Nanobody variants against a DOT1 domain-containing protein

A phenylalanine, set beside a proline in a loop, marked the site on this DOT1 domain-containing protein from Saprolegniaceae. Several aspartates lay to one side of it and a hydrophobic helical patch to the other. The binder was a 116-residue nanobody (VHH), numbered sequentially along its chain, as was the target. All structures and binding outcomes here came from computational predictions, and none was measured.

Target sequence: MDFHPARLYRNSAPEATVAERLRAAFLEGDYEHLQTLLDEATATTTLCCVNPTSALLALVVDALRDLPRPGTVLSIGSGSGLLEFLLDARLGDDGLDVHGVDIAPINAFAPFFDVVQEDLRPSLQGVTVLLAVYLRRPSLLLTYLNWFPHVHKLVLIGPKNEDPIADATTAAGVGAWGALEVRVMNHTALAPWDMLQVWARHTT

Starting nanobody: EVQLVESGGGLVQAGGSLRLSCAASGSLSRFRKVGWYRQAPGKQRVVVASIDTRGIILYSNSVKGRFTISRDNAKNTVYLQMNSLKPEDTAVYYCWLLSRRQKIYWGQGTQVTVSS

Backbone model:
């Protein structure tokens, strides 16, 4: 059950009906139809903590435009995988594949990624981007940065008042690794309480 | 159009093994990812395992250590070796391929039934 305020206040249609249409579009292999359904919805789905509209996905894609290819985006806490599937639709053909990990997937009808334990290093090569959306354990950022030393950028999306970088240990570790490049707040692609951050590895 | 032919399903006792095969009508190297999904009665279709063009393999936690995905590009075939089978592994297993432009191809499914 999602407790994020956006999930409760923005739902203007029966959630099960939207979820059923999304699953059907996914199973047909029609990501463009899936994206259209999400762009037309006026409410968030229980399948994702953020609303993965074309506008939101464009913010993420733009942040990663200048990174070398090939590479891998690894999403920590990917849940159903809906966001990651849609992001992969934009980046994968361009050589930046998207994968996800989670220990307890919610509404796992997005078949795009494996669920692995957070404390076990995934057998992934070429991870150049870490993505964390509504991350609940800030210490995972440092664990994954240590596991994947070729990461160039860290992308965080989540509530302003639940920023994982607010944790002192995590802030120190991420600050030693890199610097804040971009902070987006009060953007129409984000819920009013959300922010998007991009941290870039130090160039030394 | 890509055709997928699945085989290897069946009935097996708990603790047993099965090997699923999925033969593709085209070169597997053309697909960004290949994998297996399963759907248990009354539940949603969920990922079991996948492998990408770089050889990166992902498993769901429920099968890690028991199942092994592999591919044979010369035979255009994806395999799922299933060991230490449990009754909760009972499901229809679907072969799955992801091509460029995010096009998904599904097999028709093969039934795996694990009796206690």
């Amino acid at each position: 059950m999602d407790f994020h305020p956006a999930r409760l206040y923005r739902n203007s249609a029966p959630e099960a009906t939207v979820a059923e249409r999304l699953r059907a579009a996914f199973l047909e292999g029609d990501y463009e139809h899936l994206q259209t359904l999400l762009d037309e919805a006026t409410a968030t789905t229980t399948l994702c903590c953020v609303n993965p509209t074309s506008a939101l996905l464009a913010l993420v894609v733009d942040a990663l435009r200048d990174l070398p290819r090939p590479g891998t985006v690894l999403s920590i806490g990917s849940g159903s995988g809906l966001l990651e599937f849609l992001l992969d639709a934009r980046l994968g053909d361009d050589g930046l594949d998207v994968h996800g990990v989670d220990i307890a997937p919610i509404n796992a009808f997005a078949p795009f990624f494996d669920v692995v334990q957070e404390d076990l290093r995934p057998s992934l090569q070429g991870v150049t981007v870490l993505l964390a959306v509504y991350l609940r354990r800030p210490s995972l950022l440092l664990t994954y940065l240590n596991w994947f030393p070729h990461v160039h950028k860290l992308v965080l999306i989540g509530p302003k008042n639940e920023d994982p970088i607010a944790d002192a240990t995590t802030a120190a570790g991420v600050g030693a690794w890199g610097a804040l490049e971009v902070r987006v707040m009060n953007h129409t692609a984000l819920a009013p309480w959300d922010m998007l951050q991009v941290w870039a590895r130090h160039t030394t | 159009e890509v055709q997928l032919v699945e085989s290897g399903g069946g009935l097996v006792q708990a603790g047993g093994s099965l090997r699923l095969s999925c033969a593709a009508s085209g070169s597997l190297s053309r697909f960004r990812k290949v994998g297996w999904y399963r759907q248990a009665p009354g539940k949603q279709r969920v990922v079991v395992a996948s492998i990408d063009t770089r050889g990166i393999i992902l498993y769901s936690n429920s099968v890690k250590g028991r199942f092994t995905i592999s591919r044979d590009n010369a035979k255009n075939t994806v395999y799922l070796q299933m060991n230490s089978l449990k009754p909760e592994d009972t499901a229809v297993y679907y072969c799955w391929l992801l091509s460029r432009r995010q096009k998904i191809y599904w097999g028709q499914g093969t039934q795996v039934t694990v009796s206690s």

In the starting model, the binder's CDR1 and CDR2 arginines paired with target Asp88 and Asp97, while its CDR3 and framework covered Pro111, Phe112 and the helical patch. Each mutant was built from, and compared with, the best design so far, called the parent. Changes always refer to the nanobody.

Ile56→Leu, in CDR2, left predicted affinity about the same. The isoleucine had rested against target Leu124, whereas the leucine found no lasting partner, which suggested that this contact was worth little. The change was not kept.

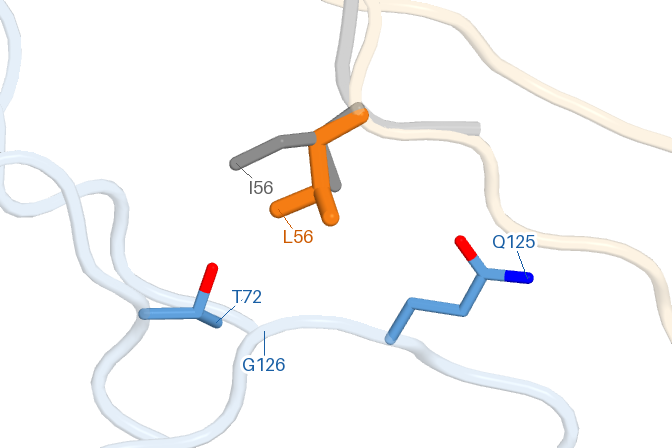
Ile56→Leu near target Thr72, Gln125 and Gly126, with the old binder overlaid on the new pose and the old side chain in gray, the new in orange and target residues in blue. The close-ups each come from a single predicted structure, whose polar contacts are dashed; the description keeps to bonds found in a majority of the models.

Lys33→Arg/Asp52→Ser/Leu58→Ser scored above the parent and replaced it. In CDR1, Lys33 had only lain against target Phe112, but arginine also formed salt bridges with Asp88 and Asp97. In CDR2, Ser52 removed a negative charge close to target Asp97 and touched Phe112. Ser58 traded the leucine's packing on target His99 and Asp114 for contact with Phe112 and a hydrogen bond to the Phe113 backbone. The binder shifted, and its Arg32 gained three hydrogen bonds to the target backbone. Better charge matching was a plausible cause, though no single change could be credited.

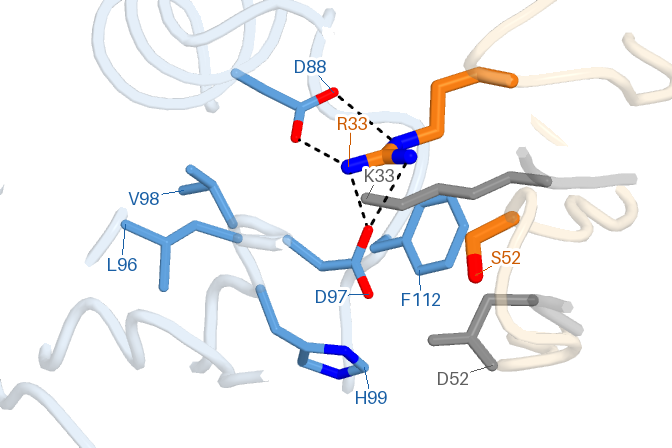
Lys33→Arg and Asp52→Ser with target Asp88, Asp97, His99 and Phe112.

With Arg32→Tyr/Ser50→Gly/Arg54→Phe, predicted affinity fell sharply. Arg32 in CDR1 had paired with target Asp88 and bonded to the backbone of Asp88, Gly92 and Leu96, all of which tyrosine gave up. Arg54 in CDR2 had bonded to target Gly71 and Thr72 and paired with Asp97, while phenylalanine merely lay against Pro70 and Gly95. Gly50, also in CDR2, lost the serine's hydrogen bond to the target's Pro111 backbone. The aromatic rings seemed poor substitutes for charged donors on this acidic surface.

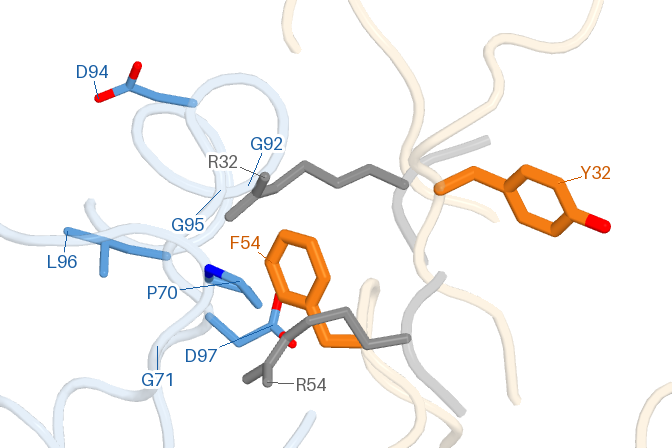
Arg32→Tyr and Arg54→Phe with target Pro70, Gly71, Gly92, Leu96 and Asp97.

Ser52→Asn/Trp96→Leu/Ile104→Gln was a much poorer predicted binder. Asn52 gained a hydrogen bond to target Asp97, but both CDR3 positions lost packing. Trp96 had covered target Pro111, and Ile104 had sat against Gly29, Tyr31 and Phe85, whereas the smaller leucine and polar glutamine only grazed the surface. The binder moved, and the lost hydrophobic cover probably outweighed the new bond.

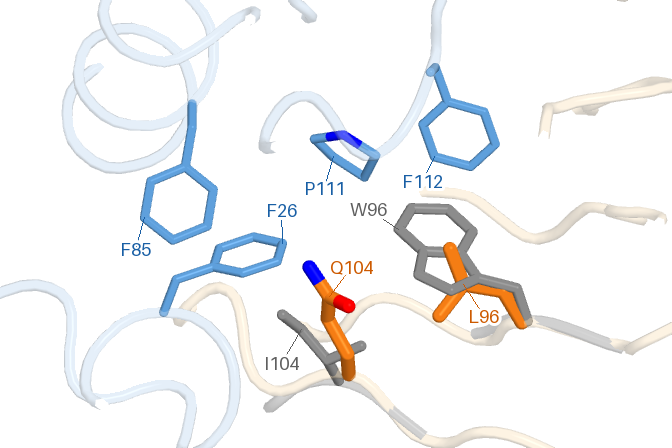
Trp96→Leu and Ile104→Gln near target Phe26, Phe85, Pro111 and Phe112, with the old binder overlaid on the new pose.

Arg33→Tyr/Arg54→His/Tyr59→Ile was predicted to weaken binding greatly. Tyr33 still touched target Phe112 and bonded to the Val98 backbone, but could not form the salt bridges to Asp88 and Asp97. His54 hydrogen-bonded to target Asp97 without reaching Gly71 or Thr72. CDR2 position 59 was marginal with either residue, so the two lost arginines were the likelier cause.

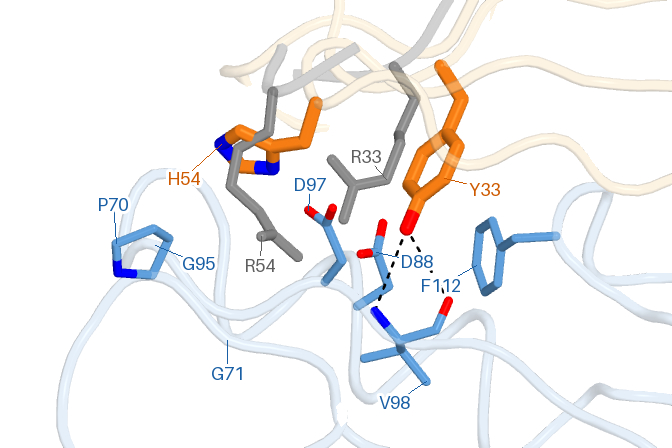
Arg33→Tyr and Arg54→His with target Gly71, Asp88, Asp97, Val98 and Phe112.

Ile56→Leu was made again on the current parent, and predicted affinity rose. In this pose the isoleucine touched target Phe112, and leucine kept that contact while extending to Asp97. A change that had been neutral earlier thus helped, presumably because the shifted binder presented it to a different surface. It was carried forward.

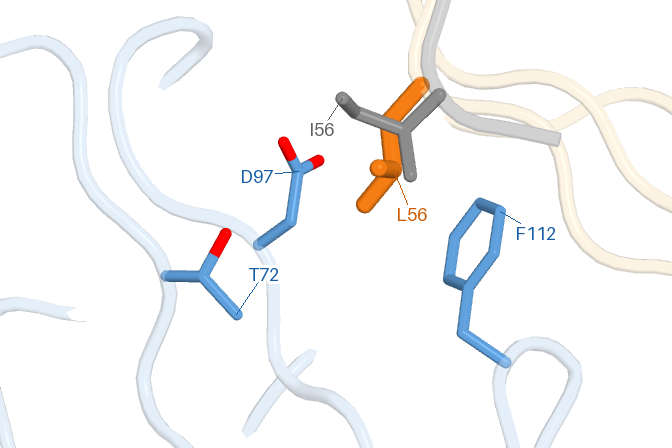
Ile56→Leu with target Thr72, Asp97 and Phe112.

Ser50→Arg/Thr53→Ile/Ile104→Leu scored far below the parent. Ser50 had fitted against target Pro111 and Phe112, and the long arginine reached to His99 at the expense of the Pro111 backbone bond. Ile53 in CDR2 lost the threonine's contact with target Asp94, and Leu104 moved from Gly29, Tyr31 and Phe85 to Phe26 and Pro111. The binder was displaced, possibly by crowding at position 50.

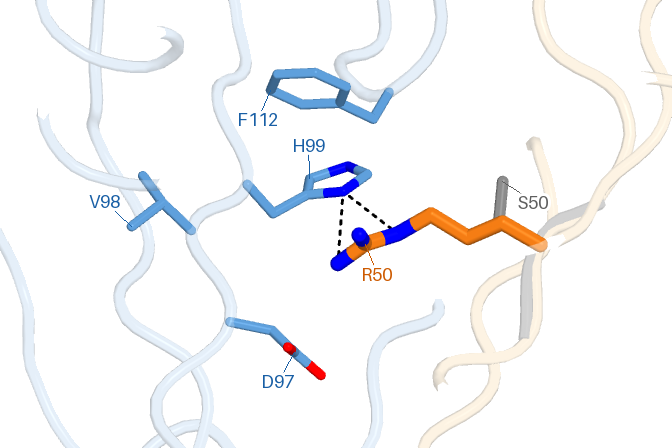
Ser50→Arg near target Asp97, Val98, His99 and Phe112, with the old binder overlaid on the new pose.

Arg54→Asn alone decreased predicted affinity steeply. Asparagine only brushed target Gly95 and Asp97, losing the salt bridge, the bonds to Gly71 and Thr72 and the packing on Pro70. New hydrogen bonds from binder Ser52 and Gln102 did not compensate. This isolated Arg54 as important, probably for both its reach and its charged, hydrogen-bonding tip.

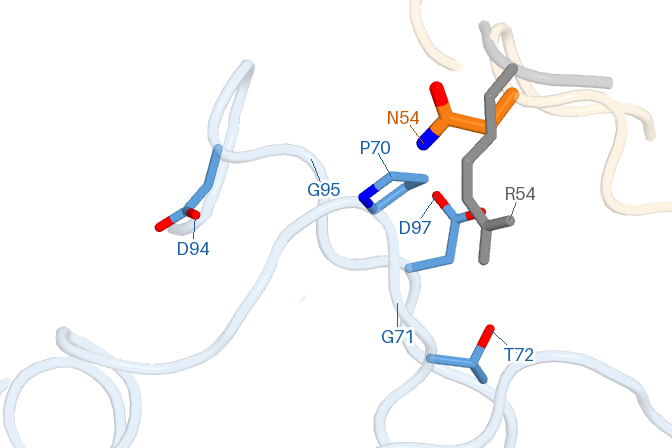
Arg54→Asn with target Pro70, Gly71, Thr72, Gly95 and Asp97.

Arg54→Gly/Arg100→Thr/Arg101→Ser was a poorer predicted binder than the parent. Glycine kept none of the Arg54 contacts. In CDR3, Thr100 exchanged a salt bridge with target Asp94 for packing on Asp93, and position 101 had no steady partner before or after. The contacts did not explain why this drop was milder than with asparagine at 54.

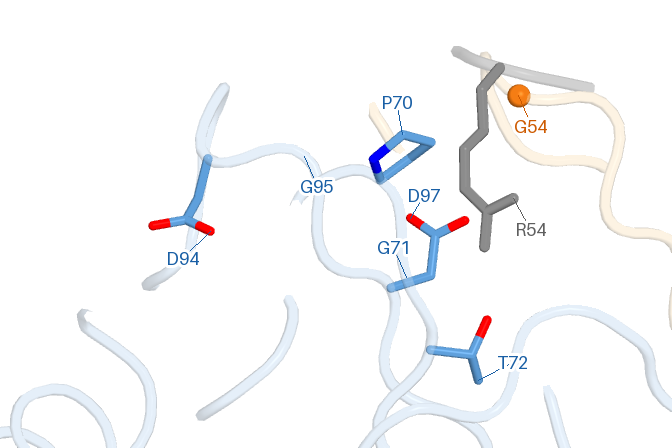
Arg54→Gly with target Pro70, Gly71, Thr72 and Asp97.

Predicted affinity fell a long way with Ser50→Phe. The ring lay against target His99, and the serine's hydrogen bond and close fit at Pro111 and Phe112 disappeared. The binder shifted, and its Arg32 lost the bond to target Leu96. As a lone change, this suggested that the position had little room for bulk.

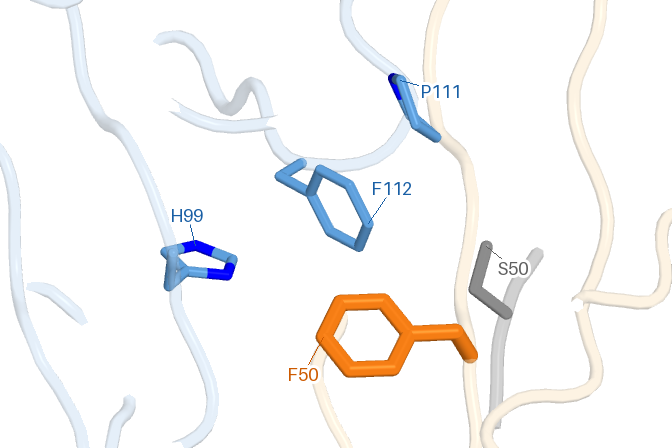
Ser50→Phe with target His99, Pro111 and Phe112.

Arg101→Ser by itself scored below the parent. Neither side chain held a steady contact, and binder Gln102 even gained a bond to the target's Ala89 backbone, so the contacts offered no explanation. Long-range attraction to the acidic target or an effect on CDR3 shape remained possibilities.

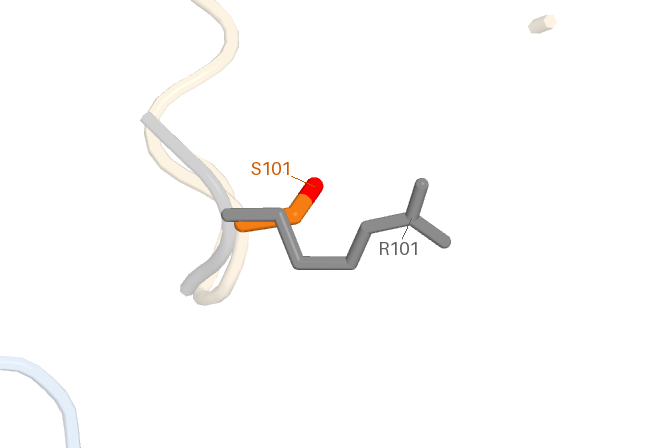
Arg101→Ser, with no target residue near enough to be drawn.

Ser50→Tyr/Thr53→Asn/Gln102→Val was predicted to weaken binding substantially. Tyr50 touched target Phe112 but lost the Pro111 bond, and Asn53 let go of Asp94. Val102 in CDR3 preserved the glutamine's packing on target Tyr31 and Ala89. Given the phenylalanine result, the ring at 50 was the leading suspect.

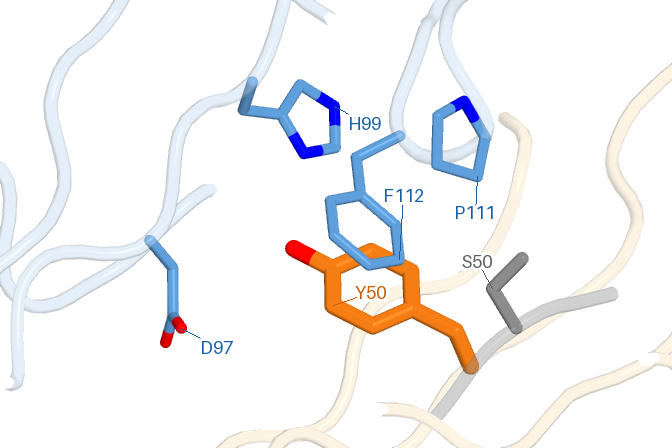
Ser50→Tyr with target Asp97, His99, Pro111 and Phe112.

For Ile51→Phe/Arg54→Lys/Arg100→Ala, predicted affinity decreased markedly. Lysine retained the positive charge but touched only target Gly95, making none of the bonds to Gly71, Thr72 or Asp97. Ala100 lost the salt bridge to target Asp94, and CDR2 position 51 went from faint contact with Phe112 to nothing steady. Charge alone appeared insufficient at 54, although the other changes may have contributed.

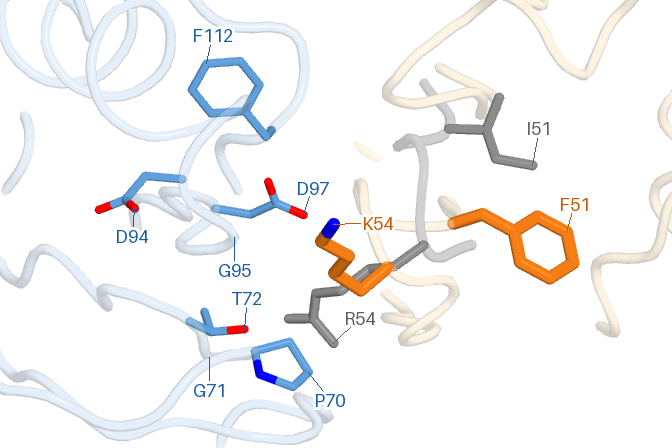
Ile51→Phe and Arg54→Lys with target Gly71, Thr72, Gly95, Asp97 and Phe112.

Ser58→Gly/Tyr59→Val/Gln102→Trp scored well below the parent. Gly58 lost the bond to the target's Phe113 backbone, and Val59 remained peripheral. Trp102 kept target Tyr31 and Ala89, adding contact with Arg90 and a bond to the Ala89 backbone, but binder Trp96 and Ile104 came away from target Phe85 and Tyr31, respectively. The large ring may have disturbed its neighbors, or the glycines' backbone flexibility may have loosened CDR2.

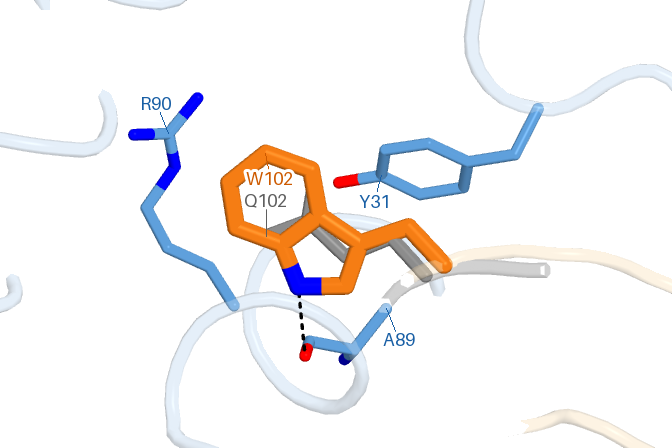
Gln102→Trp with target Tyr31, Ala89 and Arg90.

Leu28→Gly/Ser58→Ala/Arg100→Thr was predicted to strengthen binding and became the parent. CDR1 position 28 had no steady contact in either form. Ala58 gave up the bond to target Phe113, and Thr100 swapped the Asp94 salt bridge for packing on Gly92. The gains appeared in CDR1, where Arg30 paired with target Asp93, Arg32 bonded to the Asp94 backbone, and Arg33 exchanged its salt bridges for backbone bonding that included Val98. Glycine may have let that loop settle differently, but the changes were not separated.

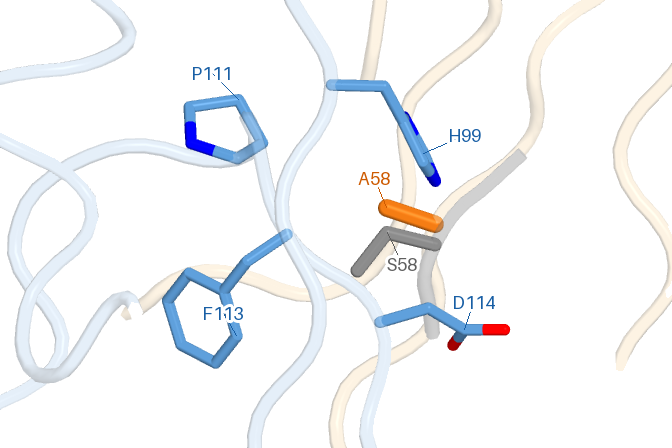
Ser58→Ala near target His99, Pro111, Phe113 and Asp114, with the old binder overlaid on the new pose.

Tyr59→Asp scored level with the parent and was not kept. Both residues only skimmed target Asp114, and a new contact between binder Lys64 and target Val115 brought no clear benefit. The position seemed too peripheral for even a like charge to matter.

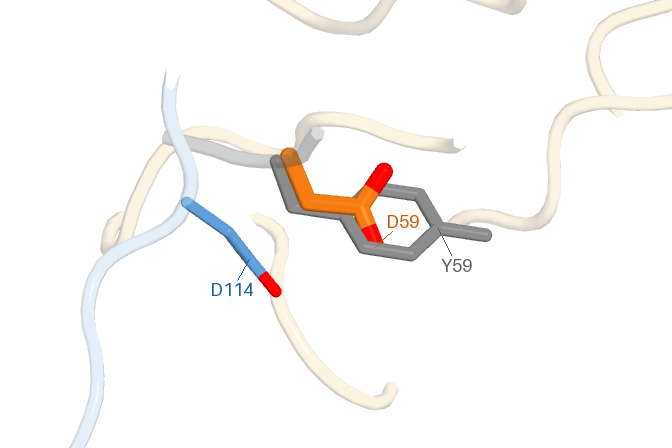
Tyr59→Asp with target Asp114.

Arg32→Ile/Arg54→Pro/Ile104→Val was a far poorer predicted binder. Ile32 retained only contact with target Gly92, losing the Asp88 salt bridge and all the backbone bonds, and Pro54 scarcely reached Asp97. Val104 made a backbone bond with target Gly29 but no longer covered Phe26 or Tyr31. The binder shifted, most likely because both polar anchors were gone.

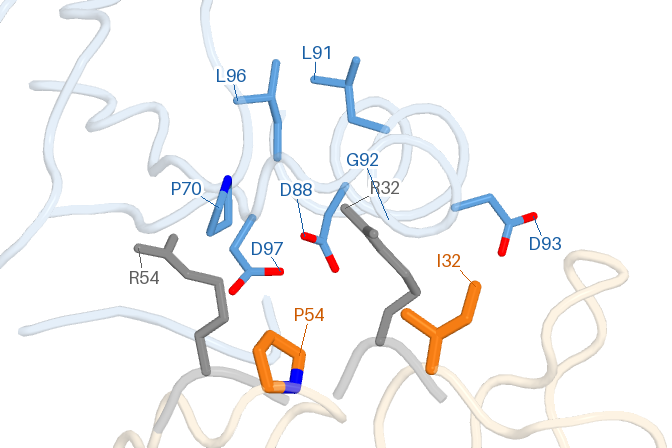
Arg32→Ile and Arg54→Pro with target Pro70, Asp88, Gly92, Leu96 and Asp97.

Predicted affinity fell heavily with Arg33→Trp/Leu98→Met/Thr100→Ser. Tryptophan stayed against target Phe112 but lost the arginine's hydrogen bonds to His99 and the backbone of Val98 and Pro111. In CDR3, Met98 kept target Phe85 while losing Ala89 and Phe112, and Ser100 left Gly92. Binder Arg32 also lost some of its hold on target Asp88, so the damage probably spread beyond the changed positions.

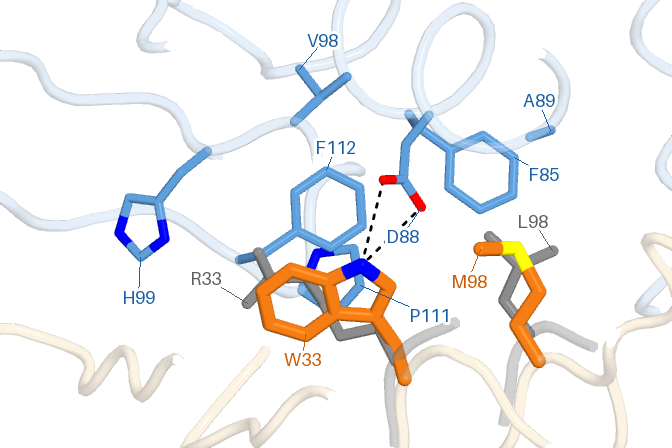
Arg33→Trp and Leu98→Met with target Phe85, Ala89, Val98, His99, Pro111 and Phe112.

The best design overall carried Leu28→Gly/Lys33→Arg/Asp52→Ser/Ile56→Leu/Leu58→Ala/Arg100→Thr. It scored far above the starting nanobody, and its interface was predicted with confidence.

Final nanobody: EVQLVESGGGLVQAGGSLRLSCAASGSGSRFRRVGWYRQAPGKQRVVVASISTRGLIAYSNSVKGRFTISRDNAKNTVYLQMNSLKPEDTAVYYCWLLSTRQKIYWGQGTQVTVSS

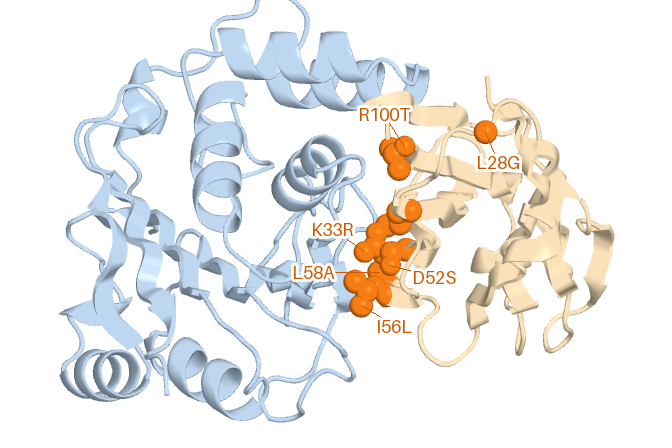
The whole final complex, with the target in pale blue, the binder in pale orange and side chains differing from the start as orange spheres.

The predictions favored arginines at binder positions 32, 33 and 54, facing the target's aspartates and accessible backbone. Arg54, bridging target Gly71, Thr72 and Asp97, had the most direct support. Around target Pro111 and Phe112 they favored a small hydrogen-bonding serine at binder position 50 and neutral residues at 52 and 58, with leucine at 56 in the shifted pose. Over target Phe26, Tyr31, Phe85 and Pro111, the best models kept the hydrophobic binder residues Trp96, Leu98 and Ile104, although these were only ever changed in combination. Binder Arg101 was worth retaining despite its lack of contacts, while position 59 tolerated aspartate. The predictions argued against bulk at 50, any of the tested replacements for Arg54, aromatic or aliphatic substitutes for Arg32 and Arg33, and probably an acidic side chain beside target Asp97.